# Fitting a nanobody to a DjlA-type domain

A tryptophan sits on one of the target's helices, the only one in a patch otherwise rich in charged side chains and bordered by the chain's N-terminal loop. The target is a co-chaperone DjlA N-terminal domain-containing protein from an unclassified Bacteroidota bacterium, and the binder is a nanobody.

Target sequence: MNLIKLTSTHYFGFLYLAFAHLTDGIYTREEQLTIWKLIKNWTGSEITKGEFAHVMDEVMEWYKHTMDQEDFEEEVFDIARRINEYVWFDKEKRIESLKNLKTIALADNRYIKNEKIWIKKIAQIWEIDLRALKNILTE

Starting nanobody: QVQLQESGGGLVEAGGSLRLSCLGSGLYSSLESVGWFRQAPGKEREFVASILLTSRYTNYADSVKGRFTISRDNAKNTVYLQMSSLKPEDTAVYYCAGQDRSANLVWGQGTQVTVSS

Every structure and outcome here was predicted by computer, and none was measured. Residues are numbered sequentially along each chain, without an antibody numbering scheme. Each mutant was built from and compared with the reference, the best design up to that point. The first reference was the starting nanobody, which had no reliable pose on the target.

## 1. Gly98Leu and Leu105Thr

This pair of substitutions in the binder's CDR3 ranked worse than the reference. One put a branched side chain on a flexible glycine position, and the other made a hydrophobic position more polar. Neither design docked convincingly, so no contacts explained the drop.

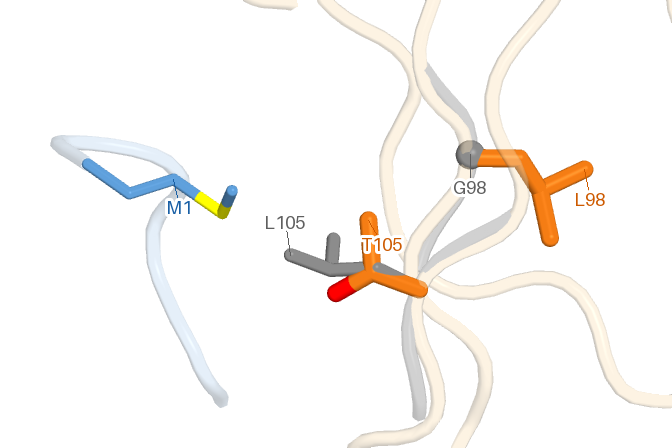
Gly98Leu and Leu105Thr near target Met1, with the old binder laid onto the new pose; in close-ups, old side chains are gray, new ones orange and target residues blue. Each close-up shows one of several predicted models, with close polar atoms joined by dashes; some don't hold up in repeat predictions, and the text doesn't count them.

## 2. Ser50Tyr

Ser50Tyr, in CDR2, was predicted to be harmful. The pose remained uncertain, so it was only a guess that the ring was too large for a spot that had held serine.

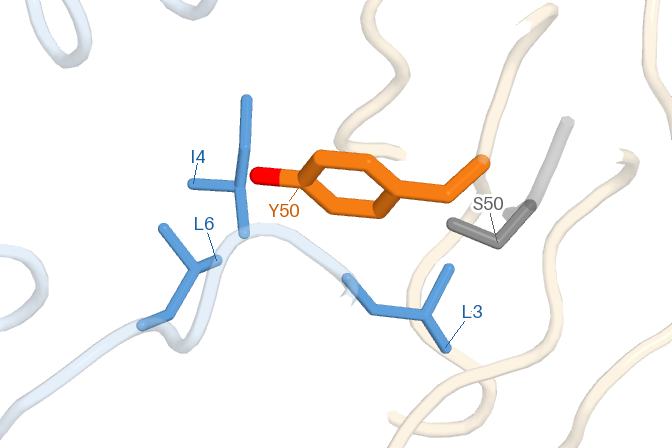
Ser50Tyr with target Leu3, Ile4 and Leu6.

## 3. Ser33Phe and Ser55Gln

The predicted effect of Ser33Phe in CDR1 with Ser55Gln in CDR2 was negative. Both replaced a small hydroxyl side chain with something larger, but without a trustworthy pose neither could be blamed.

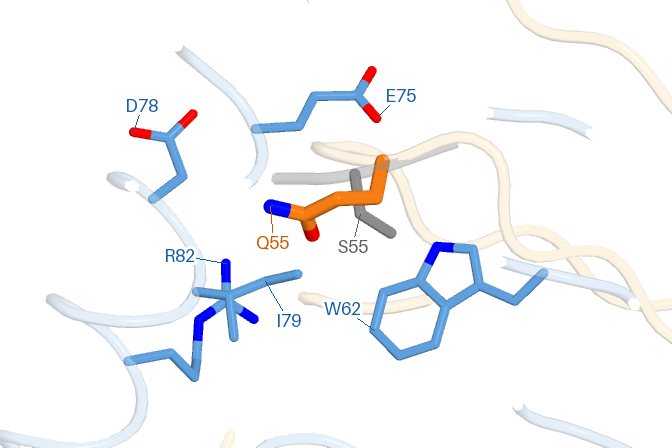
Ser55Gln with target Trp62, Glu75, Asp78, Ile79 and Arg82.

## 4. Glu32Thr and Gly98Val

Combining Glu32Thr in CDR1 with Gly98Val in CDR3 gave a worse ranking. The binder lost a negative charge and some backbone freedom, and its placement stayed unresolved. Both mutants that replaced Gly98 had fallen behind, though each carried another substitution.

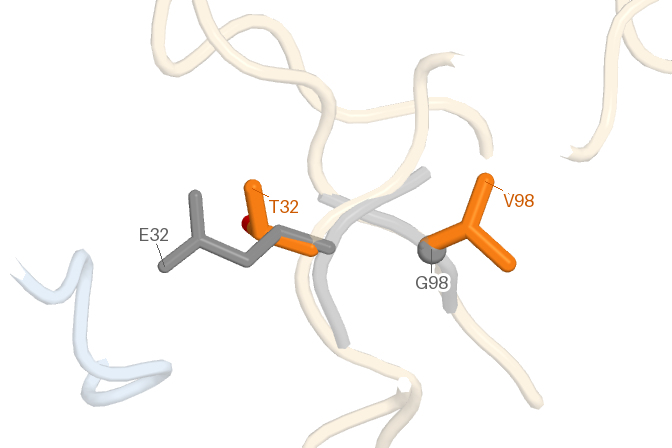
Glu32Thr and Gly98Val, with the old binder laid onto the new pose and no target residue close enough to draw.

## 5. Ser50Met and Leu105Phe

Ser50Met in CDR2 and Leu105Phe in CDR3 were together predicted to weaken binding. The added hydrophobic bulk produced no dependable pose, leaving the cause open.

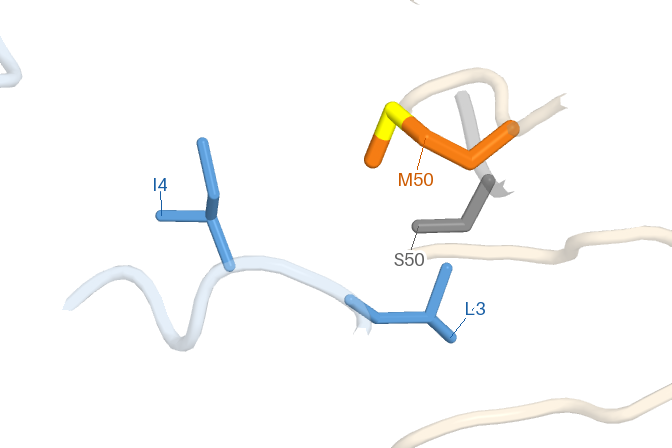
Ser50Met with target Leu3 and Ile4.

## 6. Ala97Tyr and Gln99Ser

The mutant carrying Ala97Tyr and Gln99Ser ranked below the reference. These substitutions enlarged one side chain at the start of CDR3 and shortened another. There was still no credible interface to interpret.

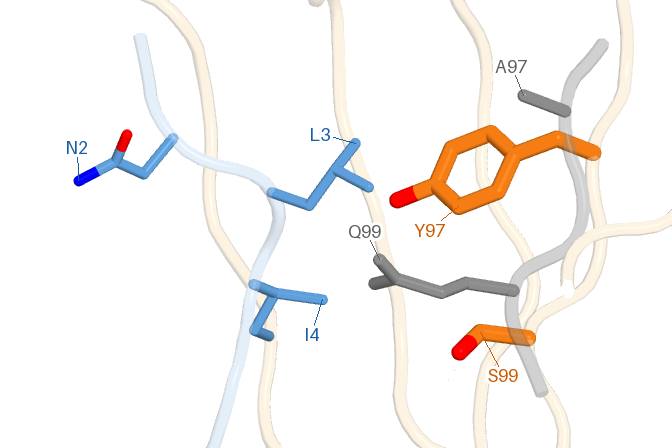
Ala97Tyr and Gln99Ser with target Asn2, Leu3 and Ile4.

## 7. Gln99Lys and Arg101Gly

Gln99Lys with Arg101Gly was predicted to be damaging. In effect, the pair moved a positive charge along CDR3 and loosened the loop. The docking remained uncertain, and the starting nanobody stayed the reference.

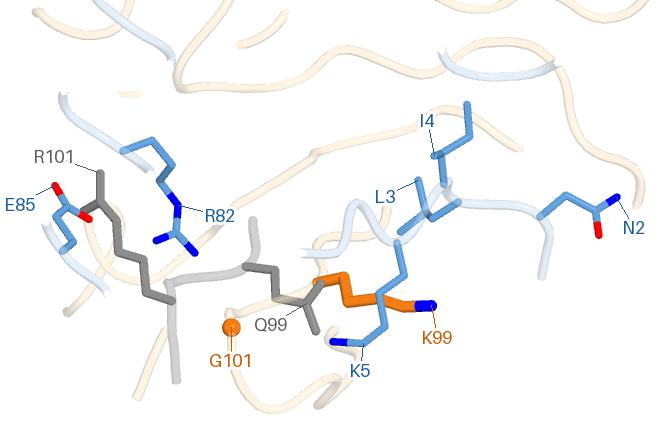
Gln99Lys and Arg101Gly with target Asn2 through Lys5, Arg82 and Glu85.

## 8. Leu53Arg

Leu53Arg, in CDR2, ranked better and was carried forward. The binder now had a pose that could be read, with its Ser50 and Gln99 against the target's N-terminal loop. Arg53 itself made no consistent contact, so direct interactions did not explain the gain. A positive charge may simply have suited a site with so many acidic residues.

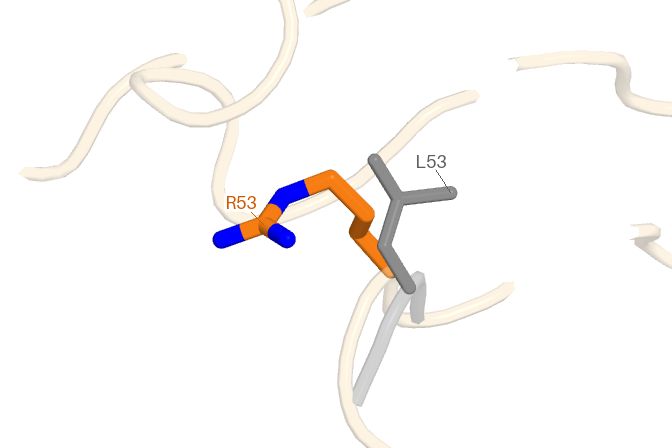
Leu53Arg, with no target residue close enough to draw.

## 9. Gly35Leu and Ser50Phe

The predicted effect of Gly35Leu in CDR1 plus Ser50Phe in CDR2 was negative. In the reference, Gly35 grazed target Leu3, while Ser50 lay against target Leu3 and Ile4 and hydrogen-bonded to the Ile4 backbone. The mutant lost its defined pose altogether.

Crowding of the target's loop was a plausible cause. Tyrosine, methionine and phenylalanine at position 50 had all appeared in poorer designs, although only tyrosine was tested alone.

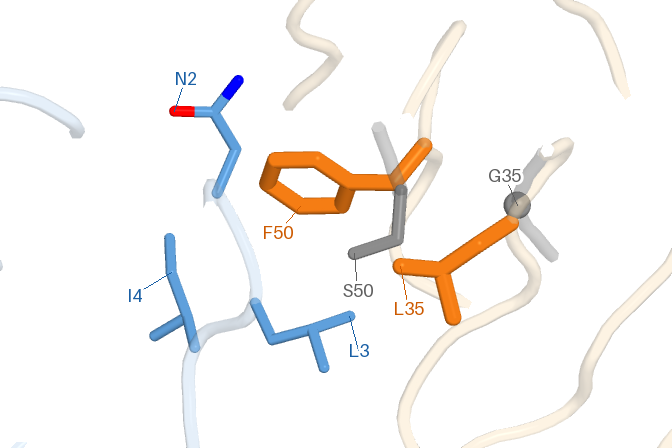
Gly35Leu and Ser50Phe with target Asn2, Leu3 and Ile4.

## 10. Thr58Tyr and Gln99Trp

With Thr58Tyr in CDR2 and Gln99Trp in CDR3, the design ranked far better and became the reference. Gln99 had rested on target Leu3. Trp99 kept that contact, hydrogen-bonded to the Leu3 backbone and also packed against target Lys5. A broad indole ring can cover both a leucine and the hydrocarbon stem of a lysine, which may explain the fit. Position 58 merely traded a light touch on target Ile4 for one on His65.

The wider interface shifted too. Binder Glu32 met target Leu6 and Tyr11, and binder Arg56 met Glu74. Binder Ser33 lost its packing on Ile4, and Ser50 lost both its Leu3 contact and its hydrogen bond to Ile4, so that bond was apparently dispensable. The contacts pointed toward Trp99, but the gain belonged to the pair.

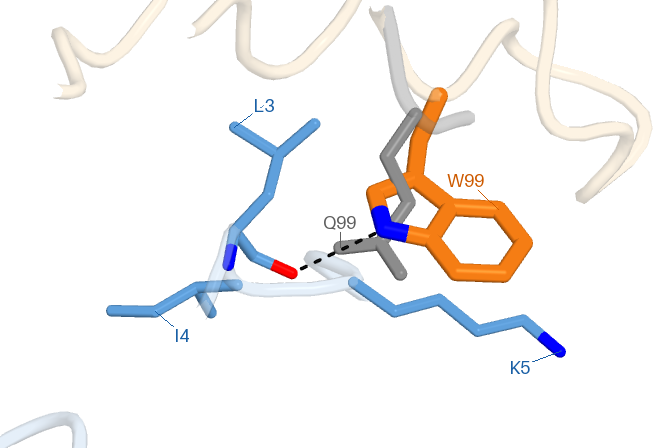
Gln99Trp with target Leu3, Ile4 and Lys5, with the old binder laid onto the new pose.

## 11. Leu52Tyr and Ser102Asp

Leu52Tyr in CDR2, together with Ser102Asp in CDR3, was predicted to strengthen binding, and both were kept. Leu52 had packed against target Leu6 and Trp62. Tyr52 gave up Trp62, retained Leu6, and added packing on Ile4 and a hydrogen bond to its backbone. Tyrosine offers a ring and a hydroxyl, a reasonable match for a loop with greasy side chains and available backbone groups.

Elsewhere, binder Arg56 gained a backbone hydrogen bond with target His65, and binder Glu32 left Leu6. Position 102 had no lasting contact as serine or aspartate. Tyr52 was the more visible contributor, though it was not tested separately.

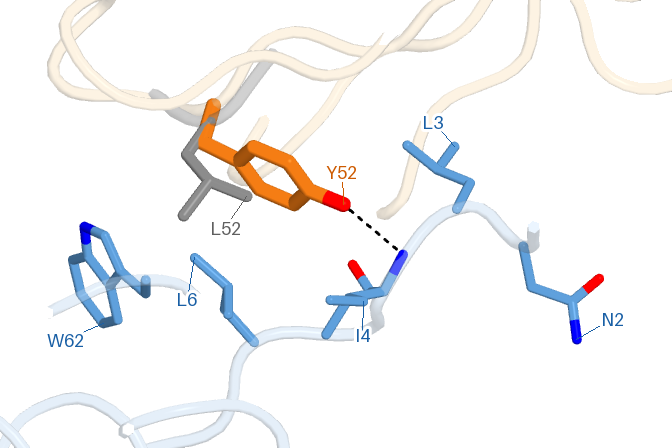
Leu52Tyr with target Asn2, Leu3, Ile4, Leu6 and Trp62.

## 12. Val34Met and Arg56Ala

Val34Met in CDR1 and Arg56Ala in CDR2 were jointly predicted to be harmful. Position 34 only brushed target Leu3 either way. Arg56, however, had formed salt bridges with target Asp71, Glu75 and Asp78, packed against Glu74 and Glu75, and hydrogen-bonded through the backbone with His65. Ala56 had just a backbone hydrogen bond with Gln69.

Binder Arg53 picked up a salt bridge to Asp78, but the design still fell short. Removing a long, positive side chain from this acidic cluster was the likeliest cause, although Met34 could have contributed.

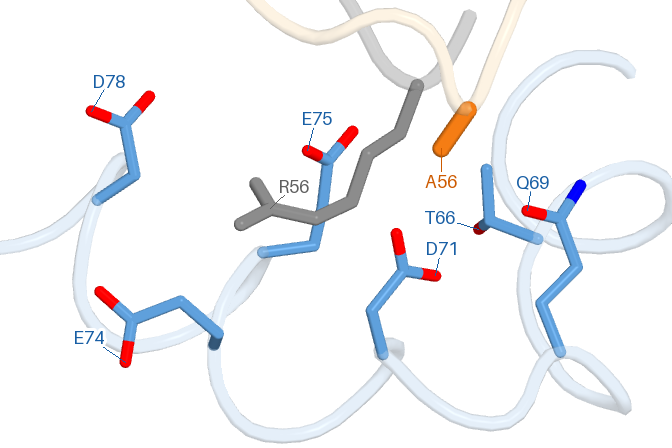
Arg56Ala with target Thr66, Gln69, Asp71, Glu74, Glu75 and Asp78.

## 13. Tyr57Gln and Arg101Tyr

Pairing Tyr57Gln in CDR2 with Arg101Tyr in CDR3 ranked far worse. Gln57 still lay against target Trp62 and His65, as the tyrosine had. Tyr101 made no stable contact, and the apparently unfavorable closeness of Arg101 to target Arg82 was gone. Binder Thr54 lost its hydrogen bond and packing with Glu75, and framework Phe37 replaced Phe47 against target Met1.

These contacts did not fully account for so large a drop. Glutamine may have been a poor stand-in for a ring beside Trp62 and His65, or Arg101 may have mattered indirectly.

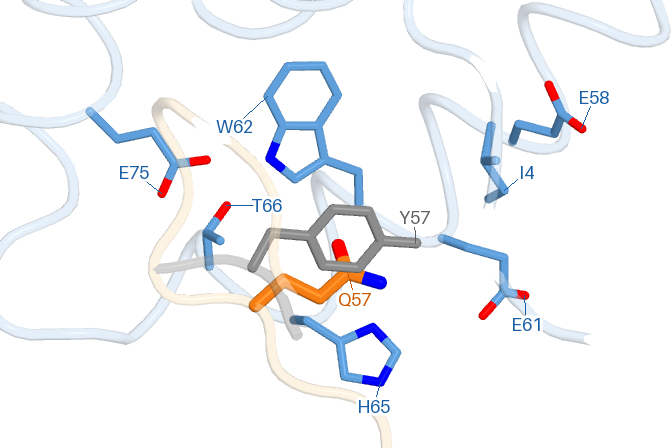
Tyr57Gln with target Ile4, Glu61, Trp62, His65 and Glu75.

## 14. Tyr57Phe

On its own, Tyr57Phe was predicted to be tolerated, ranking about level with the reference. Phe57 kept the packing on target Trp62 and His65 and also reached Ile4 and Glu61, to no clear benefit. The hydroxyl therefore seemed unnecessary, consistent with the ring doing the work. Tyr57 was retained.

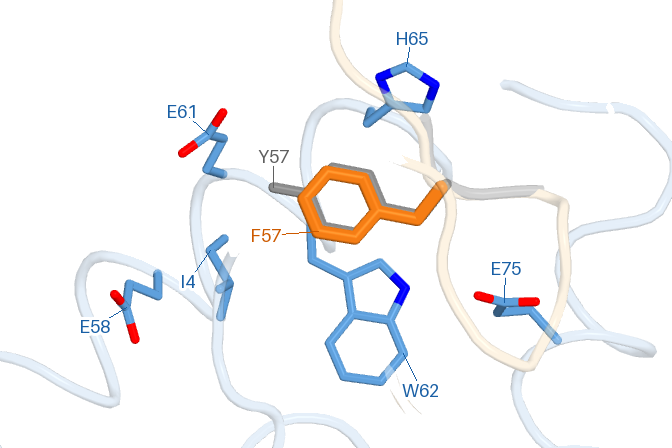
Tyr57Phe with target Ile4, Glu61, Trp62 and His65.

## 15. Thr54His and Tyr58Thr

The CDR2 pair Thr54His and Tyr58Thr was predicted to be harmless, with no real gain, and was not adopted. Thr54 had hydrogen-bonded to and packed on target Glu75, whereas His54 leaned on Arg82. Binder Ser55 took over the bond to Glu75 and also packed on and hydrogen-bonded to Trp62, perhaps compensating. Binder Arg53 lost its salt bridge to Glu85, along with its packing and like-charge encounter with Arg82.

Restoring threonine at position 58 reduced the packing on target His65 to a glancing touch. The unchanged ranking hinted that Trp99 had mattered more than Tyr58 in mutant 10, though His54 clouded the comparison.

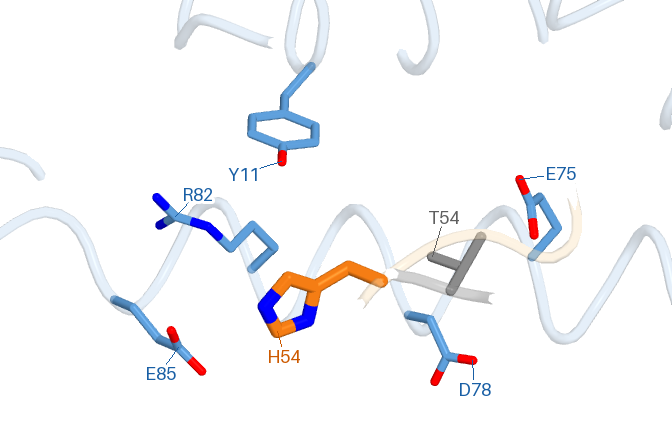
Thr54His with target Tyr11, Glu75, Asp78, Arg82 and Glu85.

## The resulting design

The best design was mutant 11, which carried Leu52Tyr, Leu53Arg, Thr58Tyr, Gln99Trp and Ser102Asp. It ranked far better than the start, and its predicted interface was moderately confident.

Final nanobody: QVQLQESGGGLVEAGGSLRLSCLGSGLYSSLESVGWFRQAPGKEREFVASIYRTSRYYNYADSVKGRFTISRDNAKNTVYLQMSSLKPEDTAVYYCAGWDRDANLVWGQGTQVTVSS

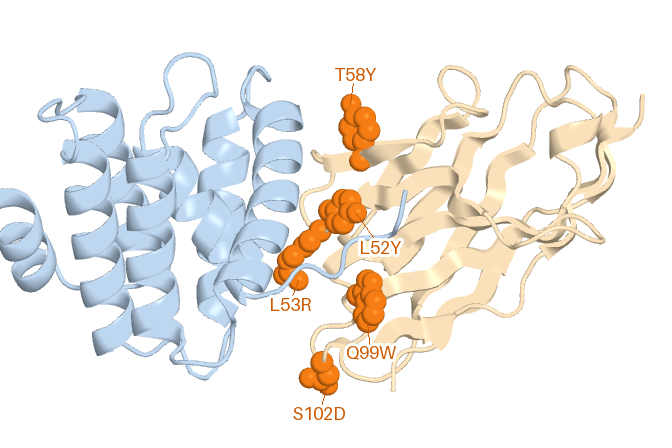
The final complex, with the target pale blue, the binder pale orange and the side chains that differ from the start as orange spheres.

## What this target wants

The predictions favored aromatic side chains along the target's N-terminal loop, especially ones that could also hydrogen-bond to its backbone. Binder Trp99 did this at Leu3 and Tyr52 at Ile4, supported by Ser33 and by framework Phe37 and Phe47. Against target Trp62 and His65, either tyrosine or phenylalanine served at binder position 57.

On the charged part of the site, the models favored arginine at binder position 56, facing target Asp71, Glu75 and Asp78. Binder Arg53, the only substitution shown to help by itself, ended up paired with target Glu85, while binder Glu32 engaged Tyr11 and Arg82. Positions 54 and 58 looked more forgiving.

The predictions argued against bulk at binder position 50. More tentatively, because these changes came in pairs, they disfavored enlarging Gly35 or Gly98, trimming Arg56, swapping the ring at 57 for glutamine, and replacing Arg101, despite its like-charged neighbor on the target.